# Nanobody variants against a YaaL family protein

The target is a YaaL family protein from a Clostridiaceae bacterium.

Target sequence: MGAELVKYGPGNSIKPKSVKRPVFRRSRASAALTCEERHIIDAALRAKEEWLEAGINFEQVTDELLVDYYTYRMKACESKYTYFLRLAKTKGLSHYLQV

Starting nanobody, numbered sequentially along the chain: QVQLQESGGGLVQAGGSLRLSCAASGTIFPALYDGWYRQAPGKQREWVAGIDIADDAEYADFVKGRFTISRDNAKNTVFLQMNSLKPEDTAVYYCNRVIPWLPPGDQPWGKGTQVTVSS

Predicted structure:
């Protein structure tokens, strides 16, 4: 299984090559991070995962109340992710949270 | 399910301005990332500008200083303000968004809007 090029749309279009690549080194840099910095990164990544899970569920449910529930859930997750993403950018940590 | 519709293209003289819009329907949620791309005849589609969910914008070097991307979350619409247009900006402009729970091949694209800049 290859973690290949991410294509954004029909054809051969791709995101610009200025994308910061995930690097093995980041795991070692993560071990050198402060507790605050690690918390910010972890909170953002967890919020993103929760957002993804809520979105998958939203796409599958048909019951009106479950649609409402997942709608609110997704809004909460995106707000939390956006908050920690902005905080990470302010502290120069955004490369840990590749967009 | 999620559908994107570009508008605002047209014919304009060099030095003029256009404002493109990309309206999203079938969702009330913002995207992780919204991008503008363009494709001239016989050329590959190329990235022009993008904006992430934190409202950080980025631009290709060939449009920096002339184009501005923005977003209105209440309207679920992304805009591209194009100033100081040049004949080489002539292309079909497409919008695209990244939705976290969709596979890369299922990410929505608009149908495009033609921008033609005459001398």
């Amino acid at each position: 299984m290859g973690a290949e090029l991410v294509k954004y749309g029909p054809g051969n279009s791709i995101k610009p090559k200025s994308v910061k690549r995930p690097v093995f080194r980041r795991s070692r840099a993560s071990a050198a991070l402060t507790c605050e910095e690690r918390h910010i990164i972890d909170a953002a990544l967890r919020a993103k995962e929760e957002w993804l899970e809520a979105g998958i569920n939203f796409e599958q449910v048909t019951d009106e109340l479950l649609v409402d529930y997942y709608t609110y859930r997704m809004k909460a997750c995106e707000s939390k992710y956006t908050y920690f993403l902005r905080l990470a950018k302010t502290k120069g940590l955004s490369h840990y949270l590749q967009v | 399910q999620v559908q994107l519709q570009e508008s605002g293209g047209g014919l304009v003289q060099a030095g003029g301005s256009l404002r493109l819009s990309c309206a999203a329907s079938g969702t009330i949620f913002p995207a992780l990332y919204d991008g503008w791309y363009r494709q001239a005849p016989g050329k590959q589609r190329e990235w022009v500008a993008g904006i992430d969910i934190a409202d950080d914008a980025e631009y290709a070097d060939f449009v920096k200083g002339r184009f501005t991307i923005s977003r209105d979350n209440a309207k679920n619409t992304v805009f591209l303000q194009m100033n100081s247009l040049k004949p080489e900006d002539t292309a079909v402009y497409y919008c695209n968004r990244v939705i976290p729970w969709l596979p890369p091949g299922d990410q929505p694209w608009g149908k495009g809007t033609q921008v033609t800049v005459s001398s």

Nothing here is measured: every structure and every effect on binding is a computed prediction.

## CDR3 and the target's termini

According to the prediction, Val98Lys in CDR3 leaves the binder about as good at holding the target as the starting design, which remains the baseline. Valine rests against target Tyr8, whereas lysine touches the target's C-terminal Val99 and hydrogen-bonds to its backbone. One contact is traded for another, apparently to little effect.

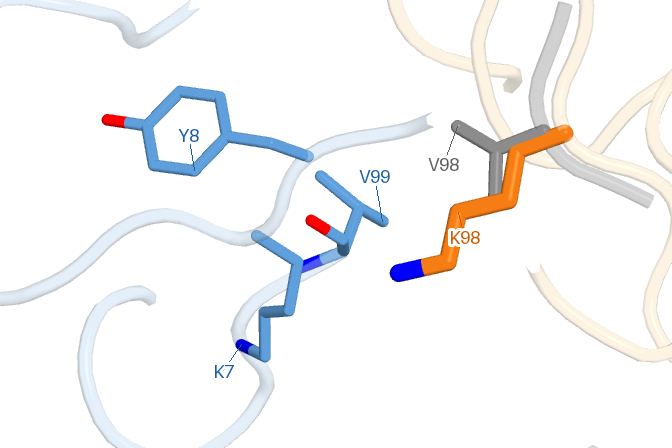
Val98Lys with target Lys7, Tyr8 and Val99; close-ups show the old side chain in gray, the new one in orange and target residues in blue. Dashes in these pictures mark polar contacts in a single prediction; the discussion ignores those that don't recur across predictions.

With Pro104Gly in CDR3, binding is predicted to be roughly maintained, and the baseline stands. Proline has no persistent partner, and glycine only grazes target Gly2, although the pose moves.

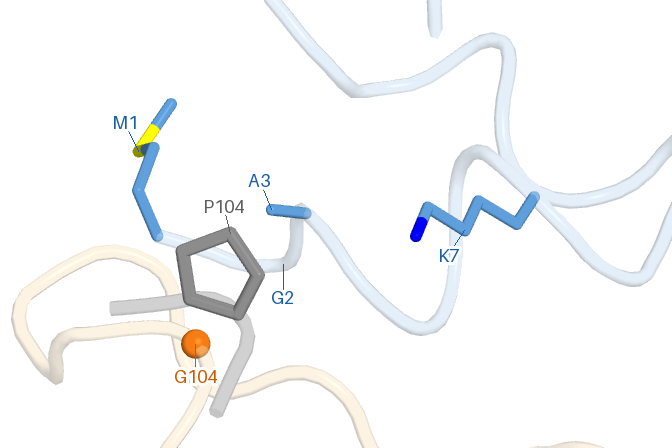
Pro104Gly with target Met1, Gly2, Ala3 and Lys7.

## CDR2 and the target's basic patch

The expected effect of Asp55Tyr with Asp56Tyr on affinity is detrimental. The aspartates form salt bridges with target Arg86 and Lys89, respectively, and the variant has no reliable pose. Losing both charges or adding two bulky rings could be responsible.

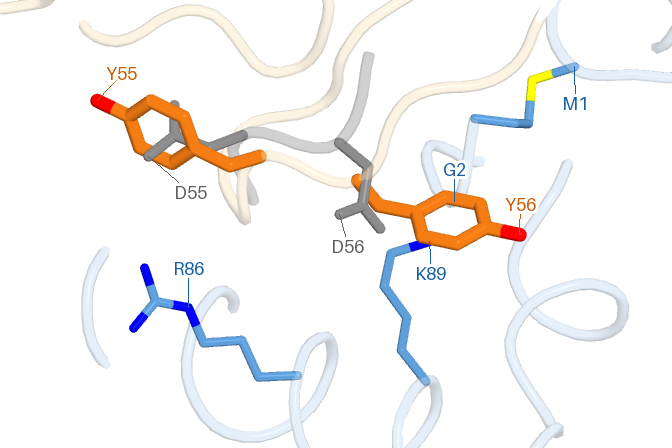
Asp55Tyr and Asp56Tyr with target Met1, Gly2, Arg86 and Lys89.

The Ala54Pro variant is predicted to bind more weakly than the baseline. Alanine lies against target Leu85 and Lys89, while the proline variant cannot be placed with confidence. Proline restricts the backbone and removes an amide hydrogen, which may distort the loop.

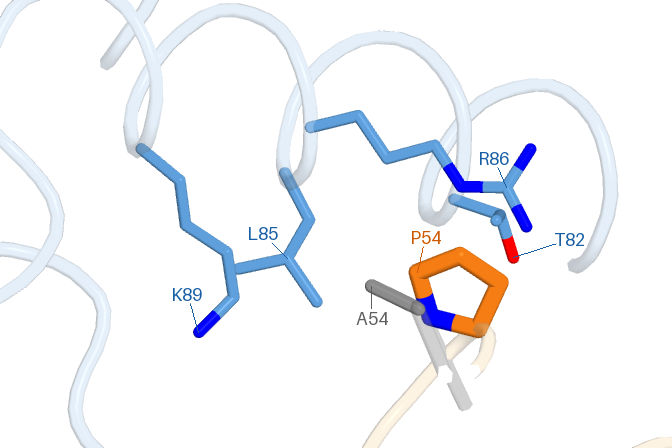
Ala54Pro, overlaid on the baseline pose, with target Thr82, Leu85, Arg86 and Lys89.

In the Ala54Gly variant, modelled recognition of the target is poorer, and the pose is again uncertain. Glycine removes the methyl group and loosens the backbone. Both results suggest that alanine offers a useful combination of close packing and loop geometry.

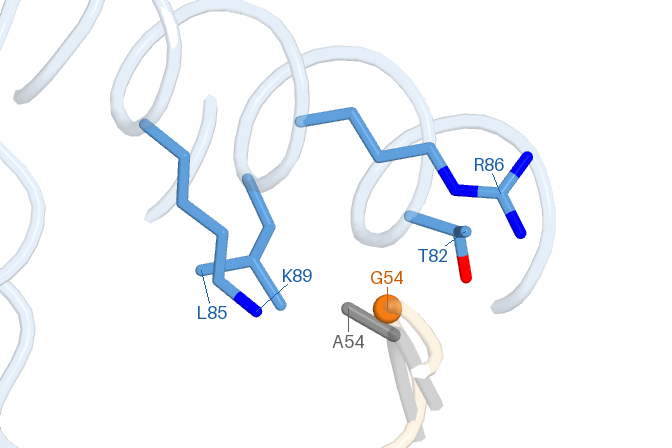
Ala54Gly with target Thr82, Leu85, Arg86 and Lys89.

## The loops around target Trp51

With Pro100Leu in CDR3, predicted affinity rises, and this variant becomes the baseline. Proline touches only target Trp51, whereas leucine, in a shifted pose, also reaches Lys48 and Leu52. The longer nonpolar side chain probably covers more of this helix face, including the hydrocarbon portion of the lysine.

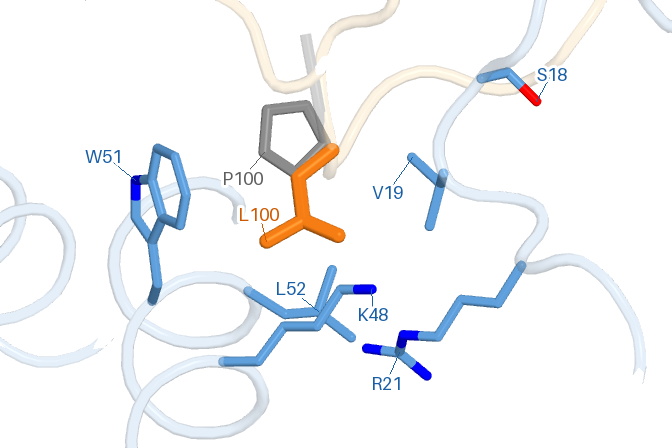
Pro100Leu with target Ser18, Val19, Arg21, Lys48, Trp51 and Leu52.

Ile53Leu and Asp56Arg in CDR2, with Leu102Ala in CDR3, are predicted to make the binder far worse at holding the target. No dependable pose emerges. In the baseline, Ile53 contacts target Trp51 and Tyr81, Asp56 pairs with Lys89, and Leu102 has no regular partner. Arginine could repel that lysine, but the three effects cannot be separated.

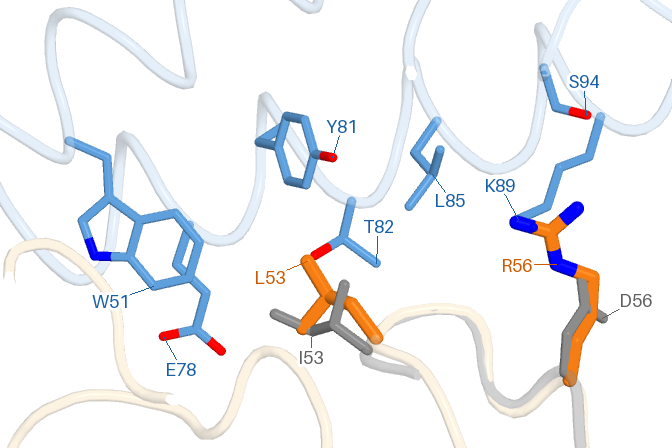
Ile53Leu and Asp56Arg, overlaid on the baseline pose, with target Trp51, Glu78, Tyr81, Thr82, Leu85, Lys89 and Ser94.

With Pro30His and Leu32Ile in CDR1, computed binding is enhanced, and both are carried forward. Histidine keeps proline's contact with target Glu78 and adds a hydrogen bond, which proline cannot donate. Leucine touches target Lys48 and Trp51, while isoleucine lies against Trp51 and Tyr81. The pose adjusts, bringing binder Val98 against target Tyr8. Either replacement, or both, may account for the gain.

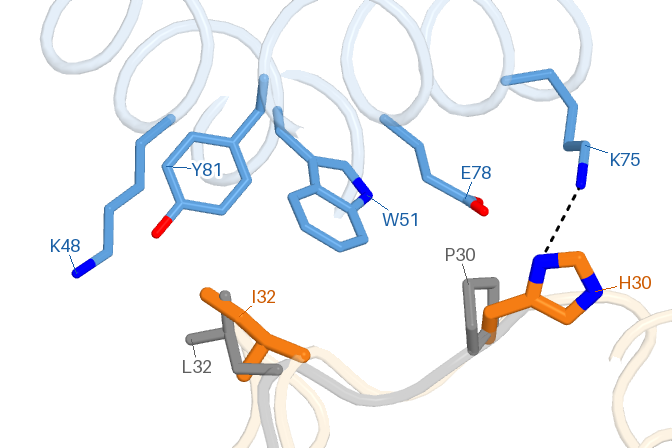
Pro30His and Leu32Ile with target Lys48, Trp51, Lys75, Glu78 and Tyr81.

The predicted effect of Trp101Lys in CDR3 on affinity is strongly detrimental. Tryptophan spans target Trp51, Gly55, Glu59 and Met74 and hydrogen-bonds to Glu59, whereas the variant has no credible pose. Lysine could in principle pair with the glutamate, but it probably cannot replace the broad ring lying over a helix at glycine, where the surface is shallow and open.

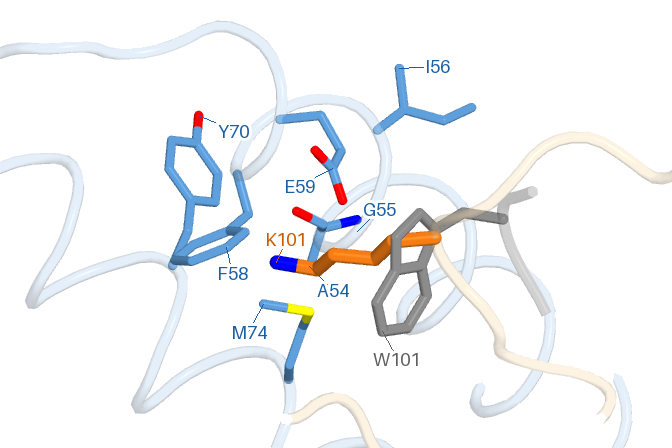
Trp101Lys, overlaid on the baseline pose, with target Ala54, Gly55, Ile56, Phe58, Glu59, Tyr70 and Met74.

The Asp56Tyr variant, now with this CDR2 replacement alone, is expected to bind far more weakly than the baseline. Aspartate's salt bridge to target Lys89 is no longer possible, and the pose is unresolved. The cost may reflect the missing charge, a poor fit of tyrosine, or both.

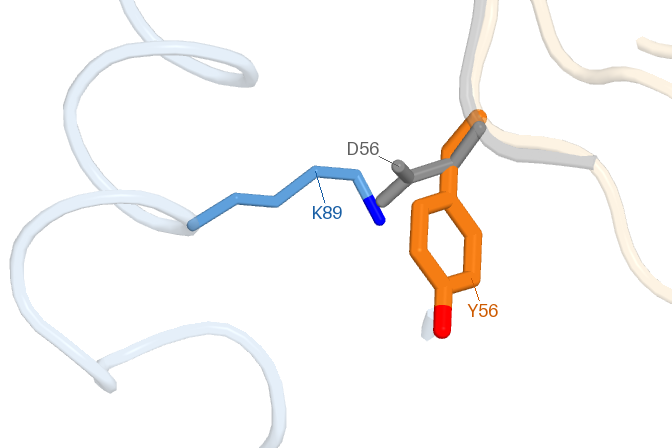
Asp56Tyr, overlaid on the baseline pose, with target Lys89.

In the variant combining Phe29Ile and Ile32Trp in CDR1, predicted recognition is poorer. Phenylalanine covers target Phe58, Thr71 and Met74, but isoleucine only brushes Phe58. Tryptophan at 32 retains target Trp51 and Tyr81 and adds Lys48. As the pose moves, binder Thr27 meets target Phe58 and binder Val98 leaves target Tyr8. Reduced coverage at 29 is a plausible cause, though the larger ring at 32 may contribute.

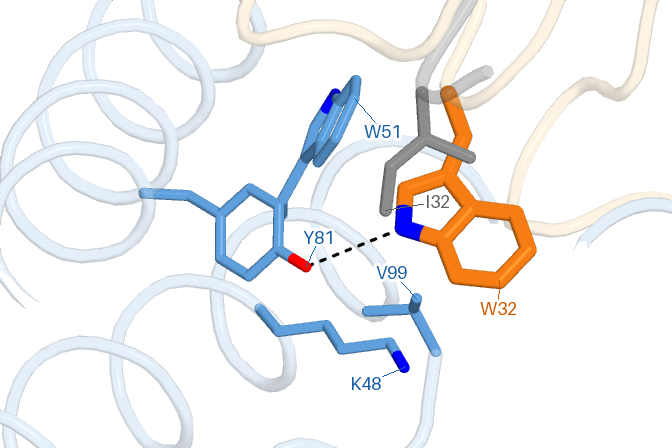
Ile32Trp with target Lys48, Trp51, Tyr81 and Val99.

Ala31Gly in CDR1 raises the predicted affinity and joins the baseline. Neither residue makes a lasting contact, but binder Phe29 gains target Lys75 and binder Ile32 gains target Lys48. The benefit therefore seems indirect, with glycine perhaps letting its neighbors settle more closely.

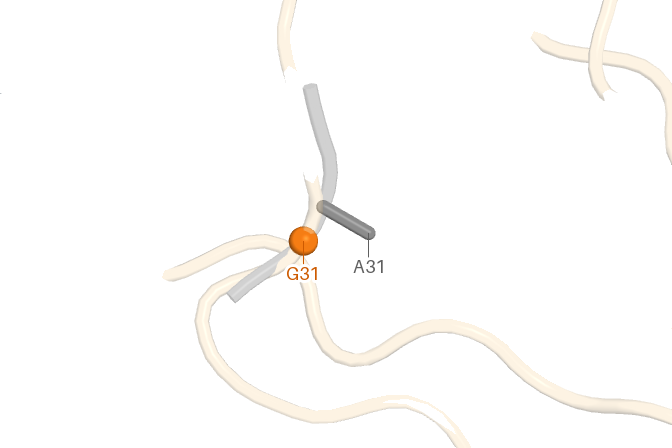
Ala31Gly, with no target residue near enough to be drawn.

According to the prediction, Leu100Pro with Pro104Ser in CDR3 makes the binder worse at holding the target. Restoring proline at 100 gives up target Lys48 and Leu52, although binder Trp101 picks up Leu52 in the altered pose. Position 104 stays free of stable contacts. The result agrees with the earlier preference for leucine at 100.

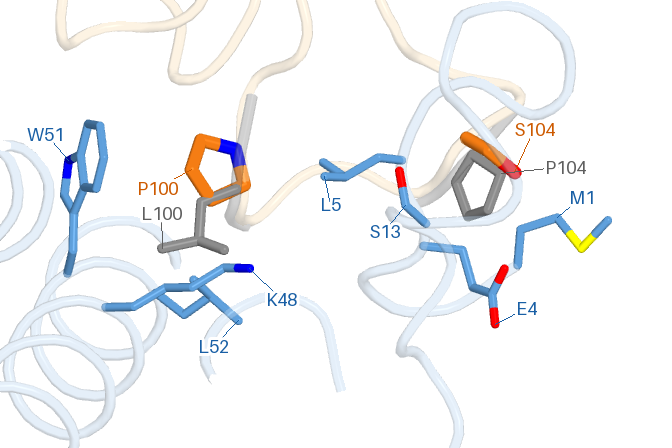
Leu100Pro and Pro104Ser with target Met1, Glu4, Leu5, Ser13, Lys48, Trp51 and Leu52.

With Tyr33Trp, Ala54Pro and Leu100Tyr, one in each CDR, modelled binding is greatly reduced and no pose is convincing. Tyr33 only skims target Lys15, whereas Ala54 and Leu100 both sit against target helices. Proline at 54 is already unfavorable alone, so this variant says little about the two larger rings.

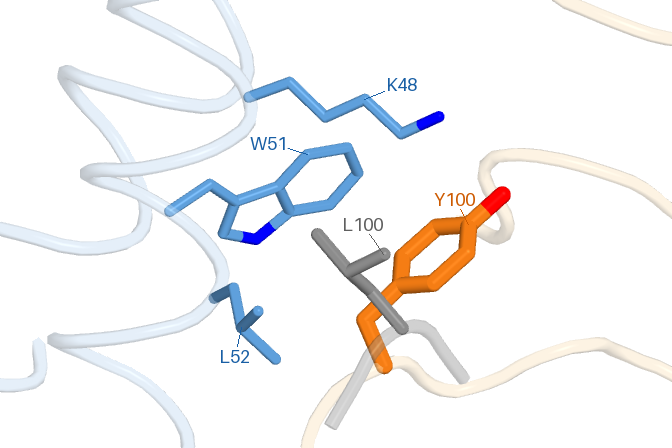
Leu100Tyr, overlaid on the baseline pose, with target Lys48, Trp51 and Leu52.

## CDR2 and the other binding loops

Little effect on affinity is expected from Tyr33Ala with Asp56Phe, and the baseline is unchanged. Alanine loses the faint contact with target Lys15. Phenylalanine gives up the salt bridge but lies along target Arg86 and Lys89, whose long side chains can accommodate an aromatic face. In the shifted pose, binder Ile53 gains target Thr82, binder Ala54 moves from Lys89 to Arg86, and binder Asp55 loses its salt bridge to Arg86. Packing appears to offset the lost charge pairs, so position 56 need not be acidic in this setting.

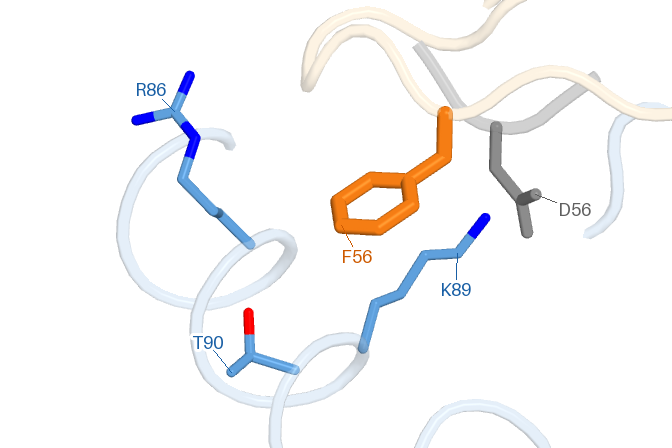
Asp56Phe with target Arg86, Lys89 and Thr90.

The variant combining Tyr33Ala, Asp56Phe and Ala57Pro is predicted to bind more tightly than the baseline, and all three are retained. The same rearrangement appears around CDR2, but now binder Ala33 contacts target Tyr8 and binder Asp52 contacts target Leu85. Ala57Pro is the only difference from the preceding variant, so it tips the balance in this background. Position 57 makes no steady contact before or after, suggesting that proline helps by shaping the loop.

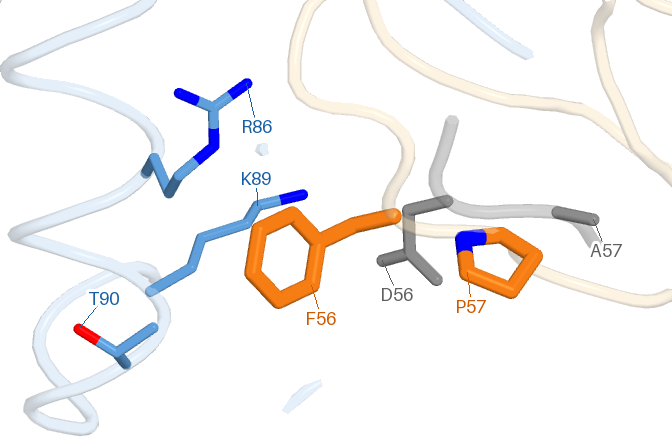
Asp56Phe and Ala57Pro with target Arg86, Lys89 and Thr90.

In the variant with Asp52Leu in CDR2 and Trp101Phe in CDR3, computed recognition is far poorer, without a trustworthy pose. Asp52 touches target Tyr8 and Leu85 and forms a salt bridge with Lys89, which leucine cannot do. Phenylalanine is smaller than tryptophan and lacks the ring NH needed to hydrogen-bond to target Glu59. Either loss could matter.

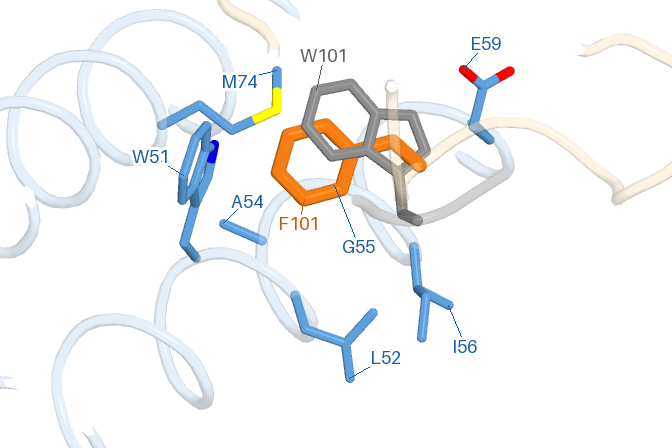
Trp101Phe, overlaid on the baseline pose, with target Trp51, Leu52, Ala54, Gly55, Ile56, Glu59 and Met74.

With Phe29Trp in CDR1 and Val98Asn in CDR3, predicted affinity goes up, and the pair enters the baseline. In a changed pose, tryptophan keeps target Phe58 and Met74 but loses Thr71 and Lys75. Position 98 swaps a marginal contact with target Tyr8 for one with Asn12. These contacts do not explain the gain, and neither replacement is tested alone.

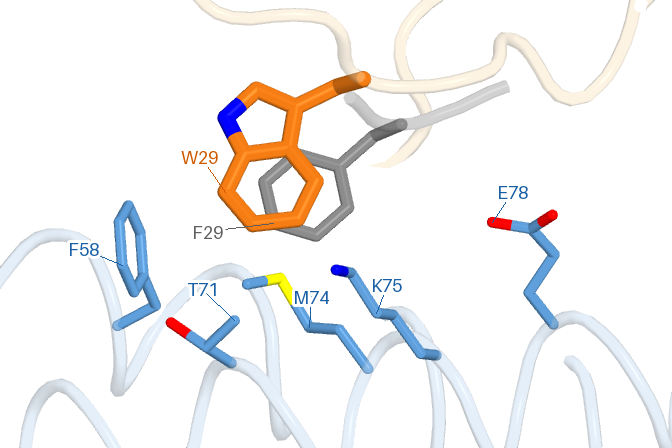
Phe29Trp with target Phe58, Thr71, Met74, Lys75 and Glu78.

His30Tyr, Phe56Tyr and Leu100Asp together are predicted to make the binder far worse at holding the target, leaving its placement uncertain. They alter the hydrogen-bonding partner of target Glu78, add a hydroxyl beside Arg86 and Lys89, and put a charge where leucine covers Lys48, Trp51 and Leu52. Burying aspartate there could be costly, but tyrosine at 56 is also unfavorable on its own in an earlier background.

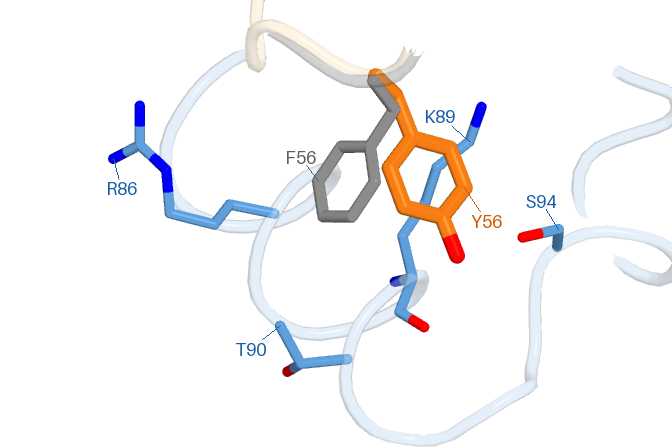
Phe56Tyr, overlaid on the baseline pose, with target Arg86, Lys89, Thr90 and Ser94.

## The complete interface

The best design overall carries Phe29Trp, Pro30His, Ala31Gly, Leu32Ile, Tyr33Ala, Asp56Phe, Ala57Pro, Val98Asn and Pro100Leu. It is predicted to bind far better than the starting nanobody, with a confidently modelled interface.

Final sequence: QVQLQESGGGLVQAGGSLRLSCAASGTIWHGIADGWYRQAPGKQREWVAGIDIADFPEYADFVKGRFTISRDNAKNTVFLQMNSLKPEDTAVYYCNRNILWLPPGDQPWGKGTQVTVSS

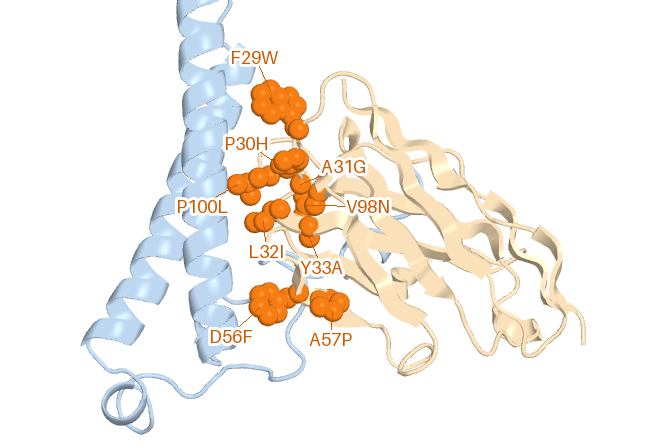
The final complex, with the target in pale blue, the binder in pale orange and side chains that differ from the start as orange spheres.

The predictions favor nonpolar coverage of target Trp51 and its surroundings by binder Ile32, Ile53, Leu100 and Trp101. Leucine is preferred to proline at 100, and tryptophan at 101 combines a broad ring with a hydrogen bond to target Glu59. The favored designs also place an aromatic residue at 29 against target Phe58 and Met74, and a hydrogen-bonding histidine at 30 against target Glu78.

Near target Leu85, Arg86 and Lys89, the predictions favor keeping binder Asp52 as a salt-bridge partner and alanine at 54. Phenylalanine suits 56 when accompanied by Ala33 and Pro57. Gly31 and Pro57 appear to help through loop shape. Around the edge, binder Arg45 and Trp47 contact target Val6 and Tyr8, and binder Glu58 pairs with target Lys15, though none of these is varied.

The clearest replacements to avoid, according to the predictions, are proline or glycine at 54, tyrosine at 56 and lysine at 101. Arginine at 56, leucine at 52, isoleucine at 29, phenylalanine at 101 and tyrosine or aspartate at 100 occur only in unfavorable combinations, so they warrant caution without being individually ruled out.